Tuning a minibinder against HxsD

The target is HxsD, a His-Xaa-Ser system protein from Bradyrhizobium, or possibly one domain of it: MSIGVSGRPAPESDCANQLIEIDTTLHPVSAVQRTCYAVAGMAVFEISREADCLSLRVTPREGQRLDDVLDRLKTSLIDFTLREEIEARTQGLRELIWQTAFAEVRGRGL

The starting design is a 75-residue minibinder: SRRRGFEELRRALDRAQDALKKAKNLEEGVKVFEEFLKSLVKILKEYRKAGGDVKAFIKAVKRAIEIFIEELLKQ

Modelled complex:
Amino acid sequence: MSIGVSGRPAPESDCANQLIEIDTTLHPVSAVQRTCYAVAGMAVFEISREADCLSLRVTPREGQRLDDVLDRLKTSLIDFTLREEIEARTQGLRELIWQTAFAEVRGRGL
Amino acid sequence: SRRRGFEELRRALDRAQDALKKAKNLEEGVKVFEEFLKSLVKILKEYRKAGGDVKAFIKAVKRAIEIFIEELLKQ
Repeated sequence: MSIGVSGRPAPESDCANQLIEIDTTLHPVSAVQRTCYAVAGMAVFEISREADCLSLRVTPREGQRLDDVLDRLKTSLIDFTLREEIEARTQGLRELIWQTAFAEVRGRGL
Repeated sequence: SRRRGFEELRRALDRAQDALKKAKNLEEGVKVFEEFLKSLVKILKEYRKAGGDVKAFIKAVKRAIEIFIEELLKQ
């Protein structure tokens, strides 16, 4: 009975998974990883890397729709990609904030 | 003083948020962010010279940065 006969009530499949390919020249690997972490409550992700692509296998968790997971993933990926661009462009100043906060005071001429 | 540093942080964030509302694109928004970060360095140096508790203050600085980034992304 658990063969999944009752698991096909509609065309879209809550039990299905999907393989997607992400172009890492457009979306850094780190943005993809952050996205997967942010969406981890909705799905299990398997990541494999080939040259300029990441293959991401998306398996929705119990009670999650694949479409909903994919929509959230795509939105989050855009957000994290843009966030990383901002972070990269401001890295020097953010490092200076860190250095200013925690630098040893011995060499400051005090 | 500690209190003055936190107020300067709040004012710096307010000014940056106001400037961000006038930004026409991402590039202008990032420039506003860069100026905001420069003001934070100055405020932090003064706070540290005044003998303030850096751990408590840096938490507020990180929070302010997170708030600004979230608003920048909403542009």

The site is a mostly helical stretch of the target from Asp79 to Val105. It offers nonpolar side chains such as Leu82, Ile86, Leu93 and Ile97, along with the positive charges of Arg83 and Arg89. The binder meets it with its second and third helices. All structures and outcomes here are computed rather than measured, so they may be mistaken. Each variant is compared with the baseline, the best design up to that point.

1. With Leu73Phe, the binder is predicted to rank below the baseline. Leu73, on the binder's third helix, packs against the target's Leu82 and Arg83. The phenylalanine keeps these partners and reaches Ile86, while elsewhere the binder's Val30 meets Ile86 and its Glu34 forms a salt bridge with Arg89. The added contacts do not explain the drop, though a rigid ring may be too bulky here. Leu73 stays.

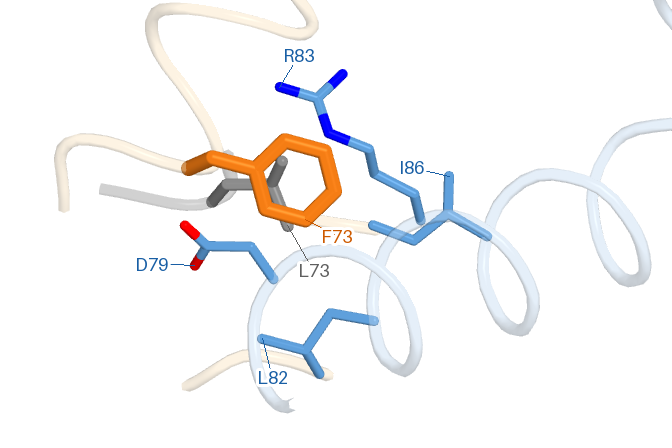
Leu73Phe is shown beside the target's Asp79, Leu82, Arg83 and Ile86, with the old side chain gray, the new one orange and the target's residues blue. Throughout, dashed lines are the polar contacts of just the one model drawn; the text goes by what most predictions agree on, which may be fewer bonds.

2. If Leu44Val/Ile69Leu is tested, it is expected to come out ahead of the baseline. On the second helix, the shorter Val44 gives up the target's Ile97 but holds Thr100 and Ala101. On the third, Leu69 keeps Arg83 and adds Ile86, and the binder's Val54 also gains Phe102. Reshaping these nonpolar side chains may let the helices settle more snugly, but neither swap can be credited alone. Both enter the baseline.

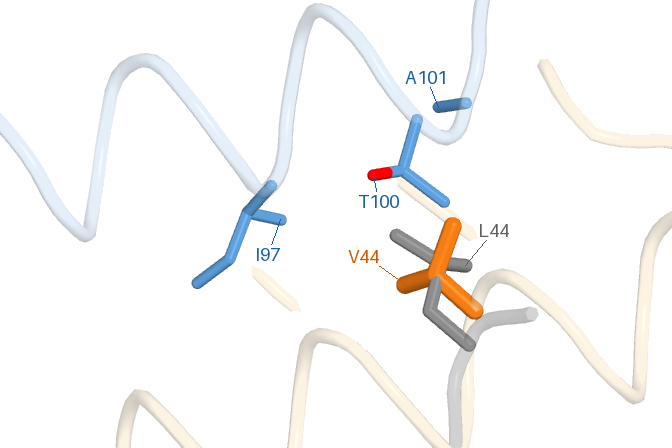
Leu44Val is shown with the target's Ile97, Thr100 and Ala101.

3. Swap in Glu27Trp/Leu73Glu and the design is predicted to be a far weaker binder. Glu27, on the second helix, had formed a salt bridge with the target's Arg89, which tryptophan cannot do. Glu73 brings a charge to where leucine lay against Leu82 and Arg83. No reliable bound arrangement emerges, and either swap could be responsible. Both are dropped.

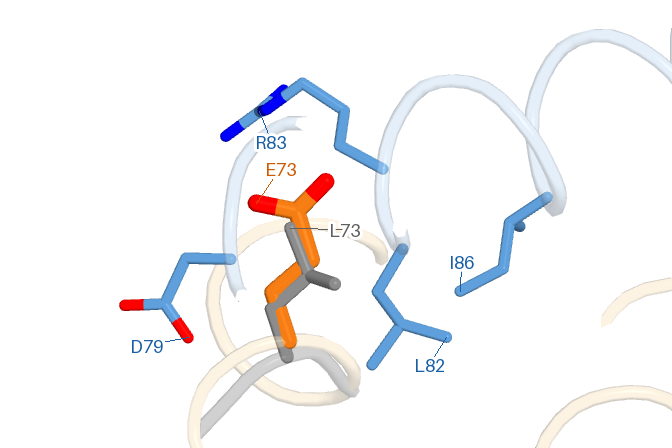
Leu73Glu, laid onto the earlier design's pose, is shown with the target's Asp79, Leu82, Arg83 and Ile86.

4. Once Leu37Lys/Leu40Gln is made, the binder is expected to grip the target far more loosely than the baseline does. Both leucines sit mid-way along the second helix, Leu37 among the target's Thr90, Leu93, Arg94 and Ile97, and Leu40 against Ile97. The variant cannot be placed with confidence. Burying charged or polar groups in this greasy patch is probably costly, because they shed water without finding new partners. The leucines remain.

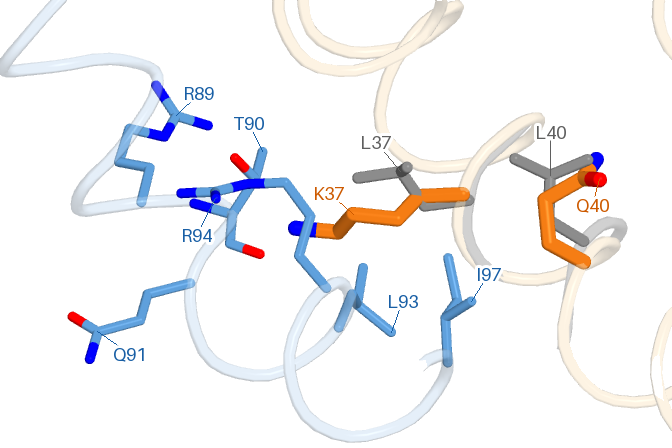
Leu37Lys/Leu40Gln, laid onto the earlier design's pose, is shown with target residues including Thr90, Leu93, Arg94 and Ile97.

5. With Leu37Val, the binder likely ranks far below the baseline, and its position on the target becomes uncertain. This single swap keeps the side chain nonpolar, so greasiness alone seems insufficient. Valine is shorter and branches next to the backbone, and it may fail to fill the space between the target's Thr90 and Ile97. It is not kept.

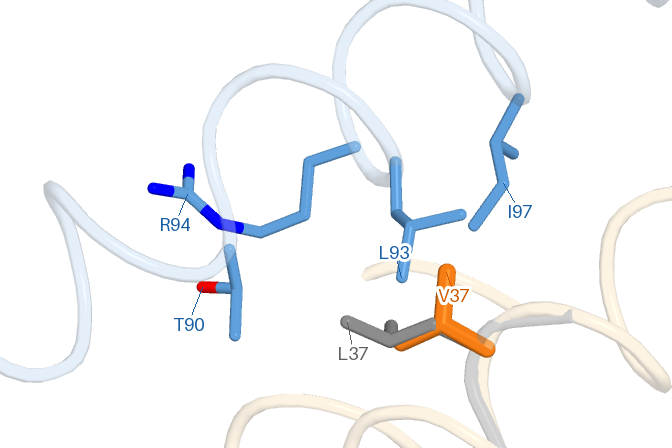
Leu37Val, laid onto the earlier design's pose, is shown with the target's Thr90, Leu93, Arg94 and Ile97.

6. If Lys45Asn is tested, it is predicted to come out level with the baseline. Asparagine rests against the target's Thr100 from the second helix, just as lysine did, suggesting that this contact needs neither length nor charge. Elsewhere the binder's Leu26 loses Leu82, Val54 loses Ala101 and Ile58 loses Phe102, at no evident cost. The baseline keeps Lys45.

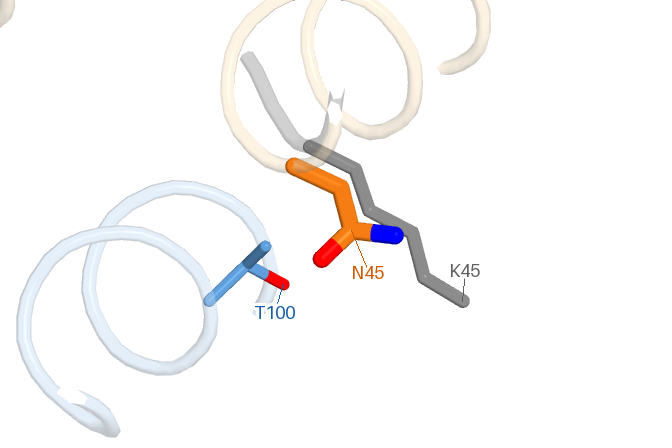
Lys45Asn is shown with the target's Thr100.

7. Swap in Ile58Ser and the design is expected to bind much like the baseline. Ile58, on the third helix, lies against the target's Trp98 and Phe102. The small, polar serine retains only Phe102, but the binder's Val61 picks up Trp98, which may compensate. With nothing gained overall, Ile58 stays.

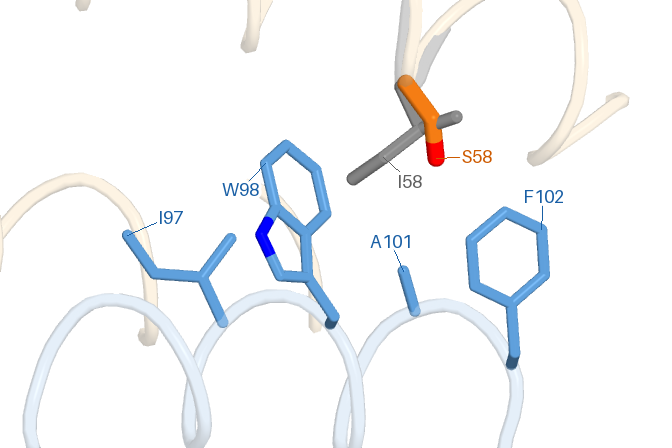
Ile58Ser is shown with the target's Ile97, Trp98, Ala101 and Phe102.

8. Once Glu34Gln is made, the predicted grip is far looser than the baseline's. Glu34, on the second helix, packs against the target's Leu93, and glutamine is nearly the same shape, yet no dependable complex results. That contact does not account for the loss. The negative charge may matter near the target's Arg89, with which Glu34 paired in variant 1. The swap is discarded.

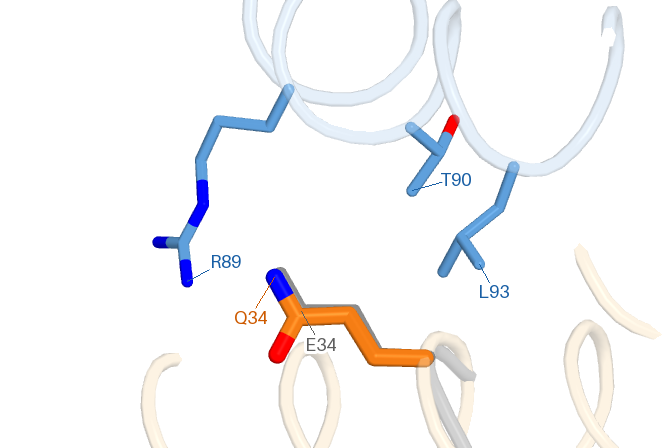
Glu34Gln, laid onto the earlier design's pose, is shown with the target's Arg89, Thr90 and Leu93.

9. With Glu27Gln/Phe33Gln, the binder is predicted to rank below the baseline. Neutral Gln27 loses the salt bridge to the target's Arg89 and finds no lasting partner. Further along the second helix, Phe33 had covered Ile86 and Thr90, whereas Gln33 reaches only Thr90. A charge pair and some nonpolar packing disappear together, so their costs cannot be separated. Neither swap is kept.

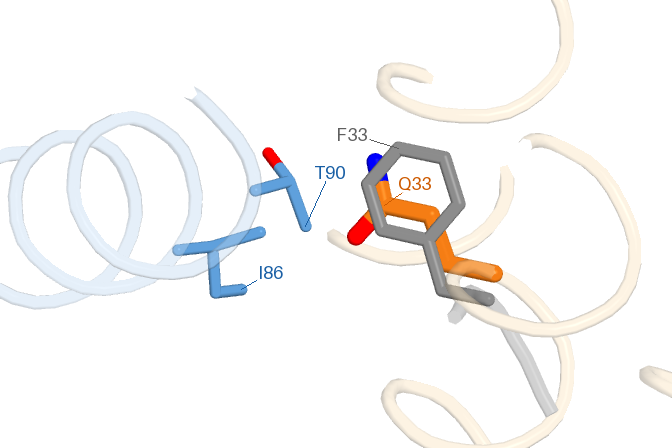
Phe33Gln is shown with the target's Ile86 and Thr90.

10. If Phe33Thr/Leu37Ile is tested, it is expected to finish far behind the baseline, with no trustworthy placement on the target. Threonine is much smaller than the ring that lay over the target's Ile86 and Thr90. Isoleucine matches leucine in size but branches near the backbone like valine, so it may fit poorly beside Leu93 and Ile97. Either could explain the result, and the baseline stands.

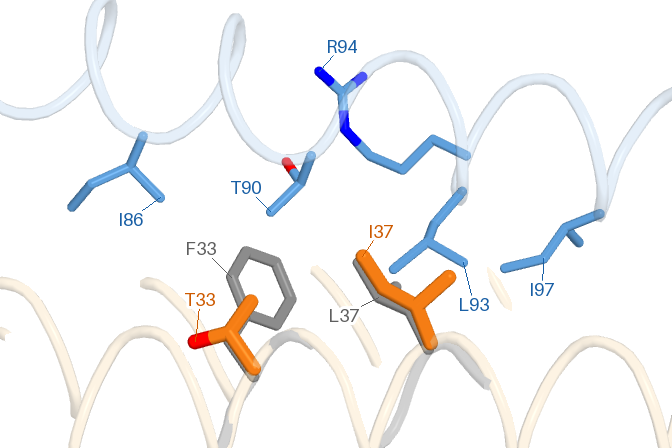
Phe33Thr/Leu37Ile, laid onto the earlier design's pose, is shown with the target's Ile86, Thr90, Leu93, Arg94 and Ile97.

11. Swap in Leu26Ile and predicted binding stays about the same as the baseline's. Both side chains touch the target's Leu82 from the start of the second helix. At this edge of the interface there is probably room for either branching pattern. Leu26 is retained.

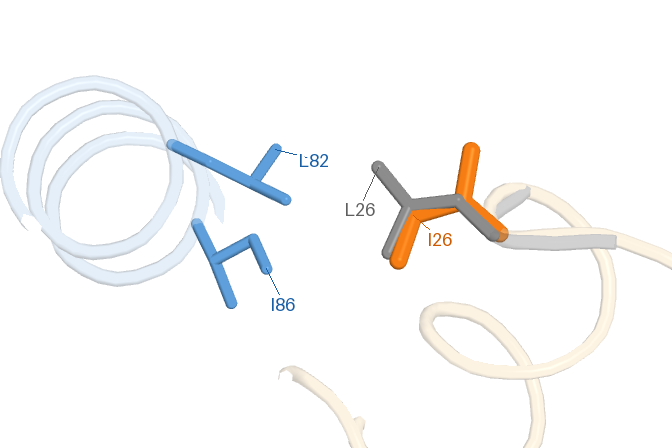
Leu26Ile is shown with the target's Leu82 and Ile86.

12. Once Leu37His is made, the binder is expected to hold the target far more loosely than the baseline does. No convincing bound structure is found. Histidine has bulk, but its flat, polar ring is probably a poor substitute for leucine against the target's Leu93 and Ile97. The swap is set aside.

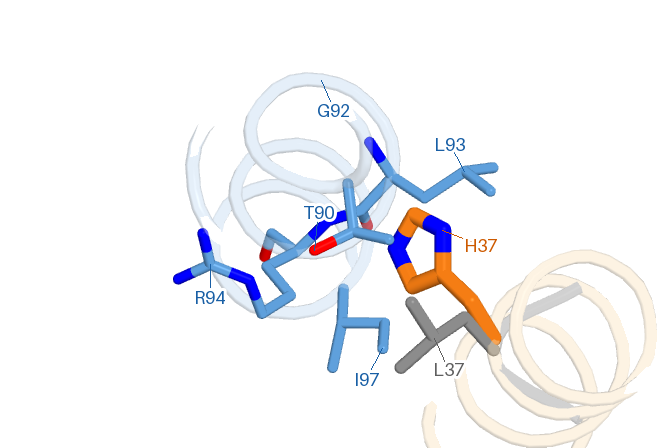
Leu37His, laid onto the earlier design's pose, is shown with target residues including Thr90, Leu93, Arg94 and Ile97.

13. With Leu37Ser/Lys62Tyr, the binder likely falls far below the baseline, and the modelled complex is unreliable. Serine removes most of the side chain that filled the space by the target's Leu93 and Ile97. On the third helix, tyrosine replaces a lysine that lay against Trp98. Given the single swaps at position 37, serine could be enough to explain the loss, leaving tyrosine's effect unknown. Neither is carried forward.

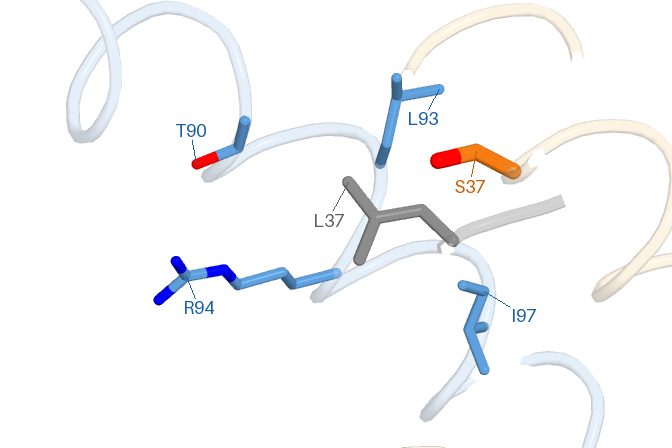
Leu37Ser is shown with the target's Thr90, Leu93, Arg94 and Ile97.

14. If Leu73Val is tested, it is predicted to come out ahead of the baseline. Valine keeps the target's Arg83 and trades Leu82 for Asp79, while the binder's Glu70 loses its salt bridge to Arg83. The contacts alone do not explain the gain. Since the larger phenylalanine ranked lower, a compact side chain may let this end of the third helix sit more comfortably. Val73 joins the baseline.

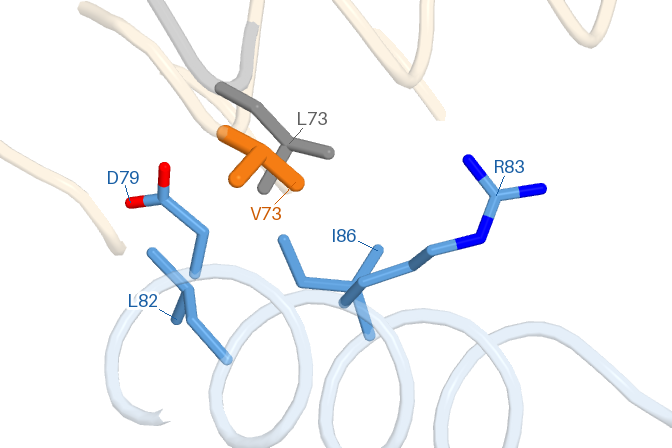
Leu73Val is shown with the target's Asp79, Leu82, Arg83 and Ile86.

15. Swap in Lys38Arg and the design is expected to bind about as well as the baseline. Both long, positive side chains can lay their carbon stems against the target's Leu93 from the second helix. The salt bridge between the binder's Glu70 and the target's Arg83 returns without evident benefit, suggesting that it is dispensable. Lys38 stays.

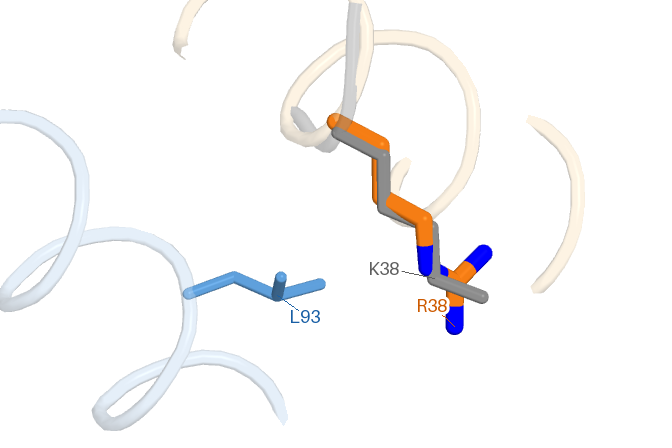
Lys38Arg is shown with the target's Leu93.

16. Once Glu27Tyr/Glu34Phe is made, the modelled grip is far looser than the baseline's, and the binder has no well-defined seat. Aromatic rings replace the glutamate paired with the target's Arg89 and the one resting on Leu93. Phenylalanine might seem a good partner for leucine, but the result fits the idea that this region favors negative charge. The two effects cannot be separated, and both glutamates remain.

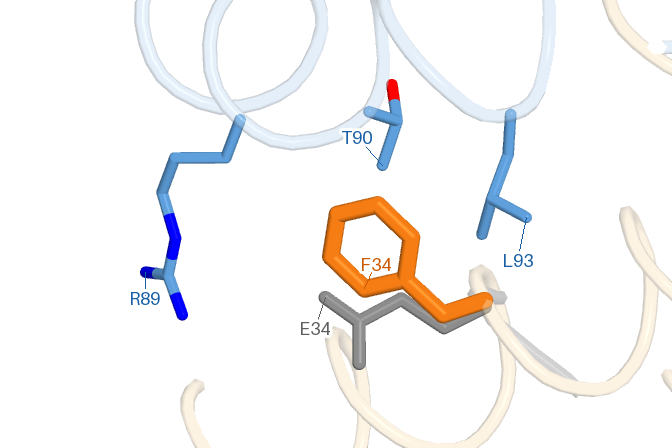
Glu34Phe, laid onto the earlier design's pose, is shown with the target's Arg89, Thr90 and Leu93.

17. With Arg48Gln, the binder is predicted to rank far below the baseline. Arg48, near the end of the second helix, hydrogen-bonds to the backbone of the target's Thr100 and Ala103 and packs against Ala103, where helix gives way to loop. With glutamine, the docking becomes doubtful. It probably lacks the reach and charge that let arginine engage the carbonyl oxygens at a helix end. Arg48 is kept.

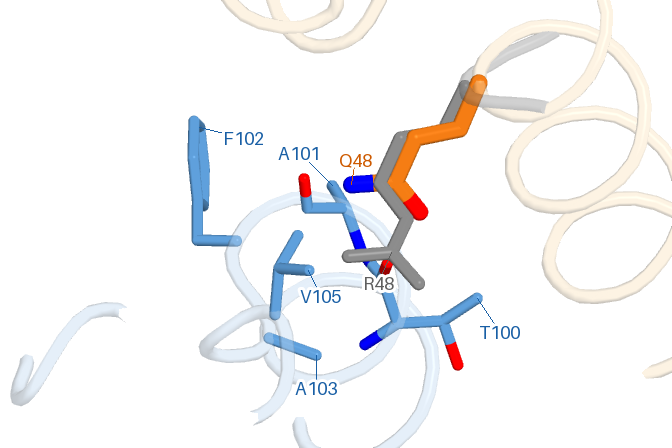
Arg48Gln, laid onto the earlier design's pose, is shown with the target's Thr100, Ala101, Phe102, Ala103 and Val105.

18. If Glu27Leu is tested, it is expected to come out far behind the baseline. Leucine only grazes the target's Arg89, and at the other end of the helix the binder's Arg48 loses its hydrogen bond to the Thr100 backbone. This single swap suggests that the salt bridge helps hold the whole helix in place, consistent with the lower ranking of every variant lacking Glu27. The glutamate stays.

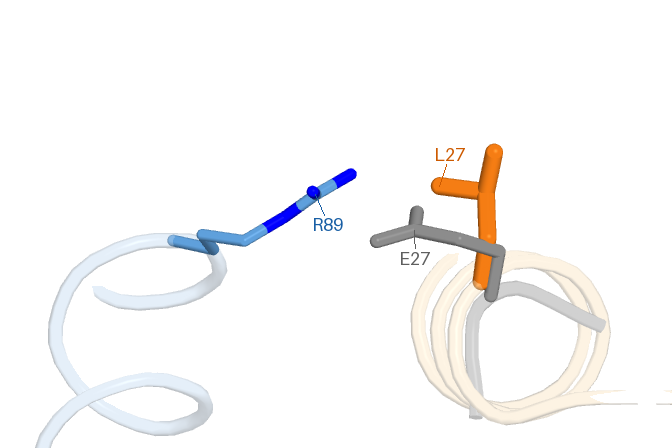
Glu27Leu is shown with the target's Arg89.

The best design overall is variant 14, which carries Leu44Val/Ile69Leu/Leu73Val: SRRRGFEELRRALDRAQDALKKAKNLEEGVKVFEEFLKSLVKIVKEYRKAGGDVKAFIKAVKRAIEIFLEELVKQ

It ranks far above the starting design in predicted binding, and its interface is modelled with confidence.

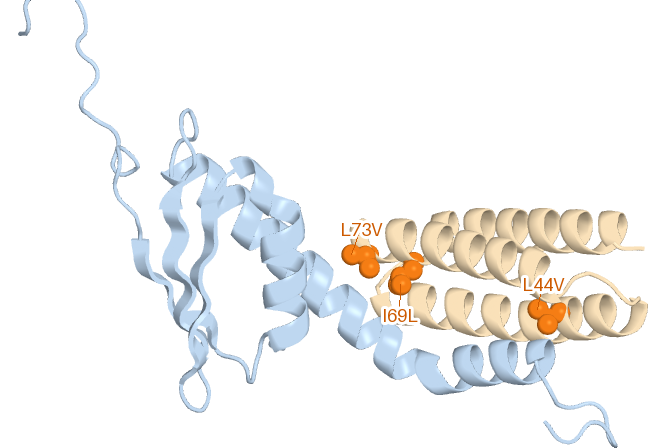
The whole final complex is shown with the target pale blue, the binder pale orange and the side chains that differ from the start as orange spheres.

The predictions favor a binder with a closely fitted nonpolar center and polar anchors on either side. At the center, the target's Thr90, Leu93, Arg94 and Ile97 call for leucine at binder position 37, where even valine fares badly. The binder's Phe33 over Ile86 and Thr90, and Leu40 against Ile97, are also worth keeping, though they were changed only alongside other residues. The anchors are Glu27, paired with the target's Arg89, and Arg48, bonded to the backbone of Thr100 and Ala103. Position 34 also favors glutamate, for less obvious reasons.

Around that center, the predictions favor compact valine at binder position 73, beside the target's Asp79 and Arg83, and the combination of Val44 and Leu69. Positions 26, 38, 45 and 58 each tolerate the one alternative tried. The changes to avoid are shrinking position 37 or making it polar, removing the charge at 27, 34 or 48, and placing a bulky ring at 73.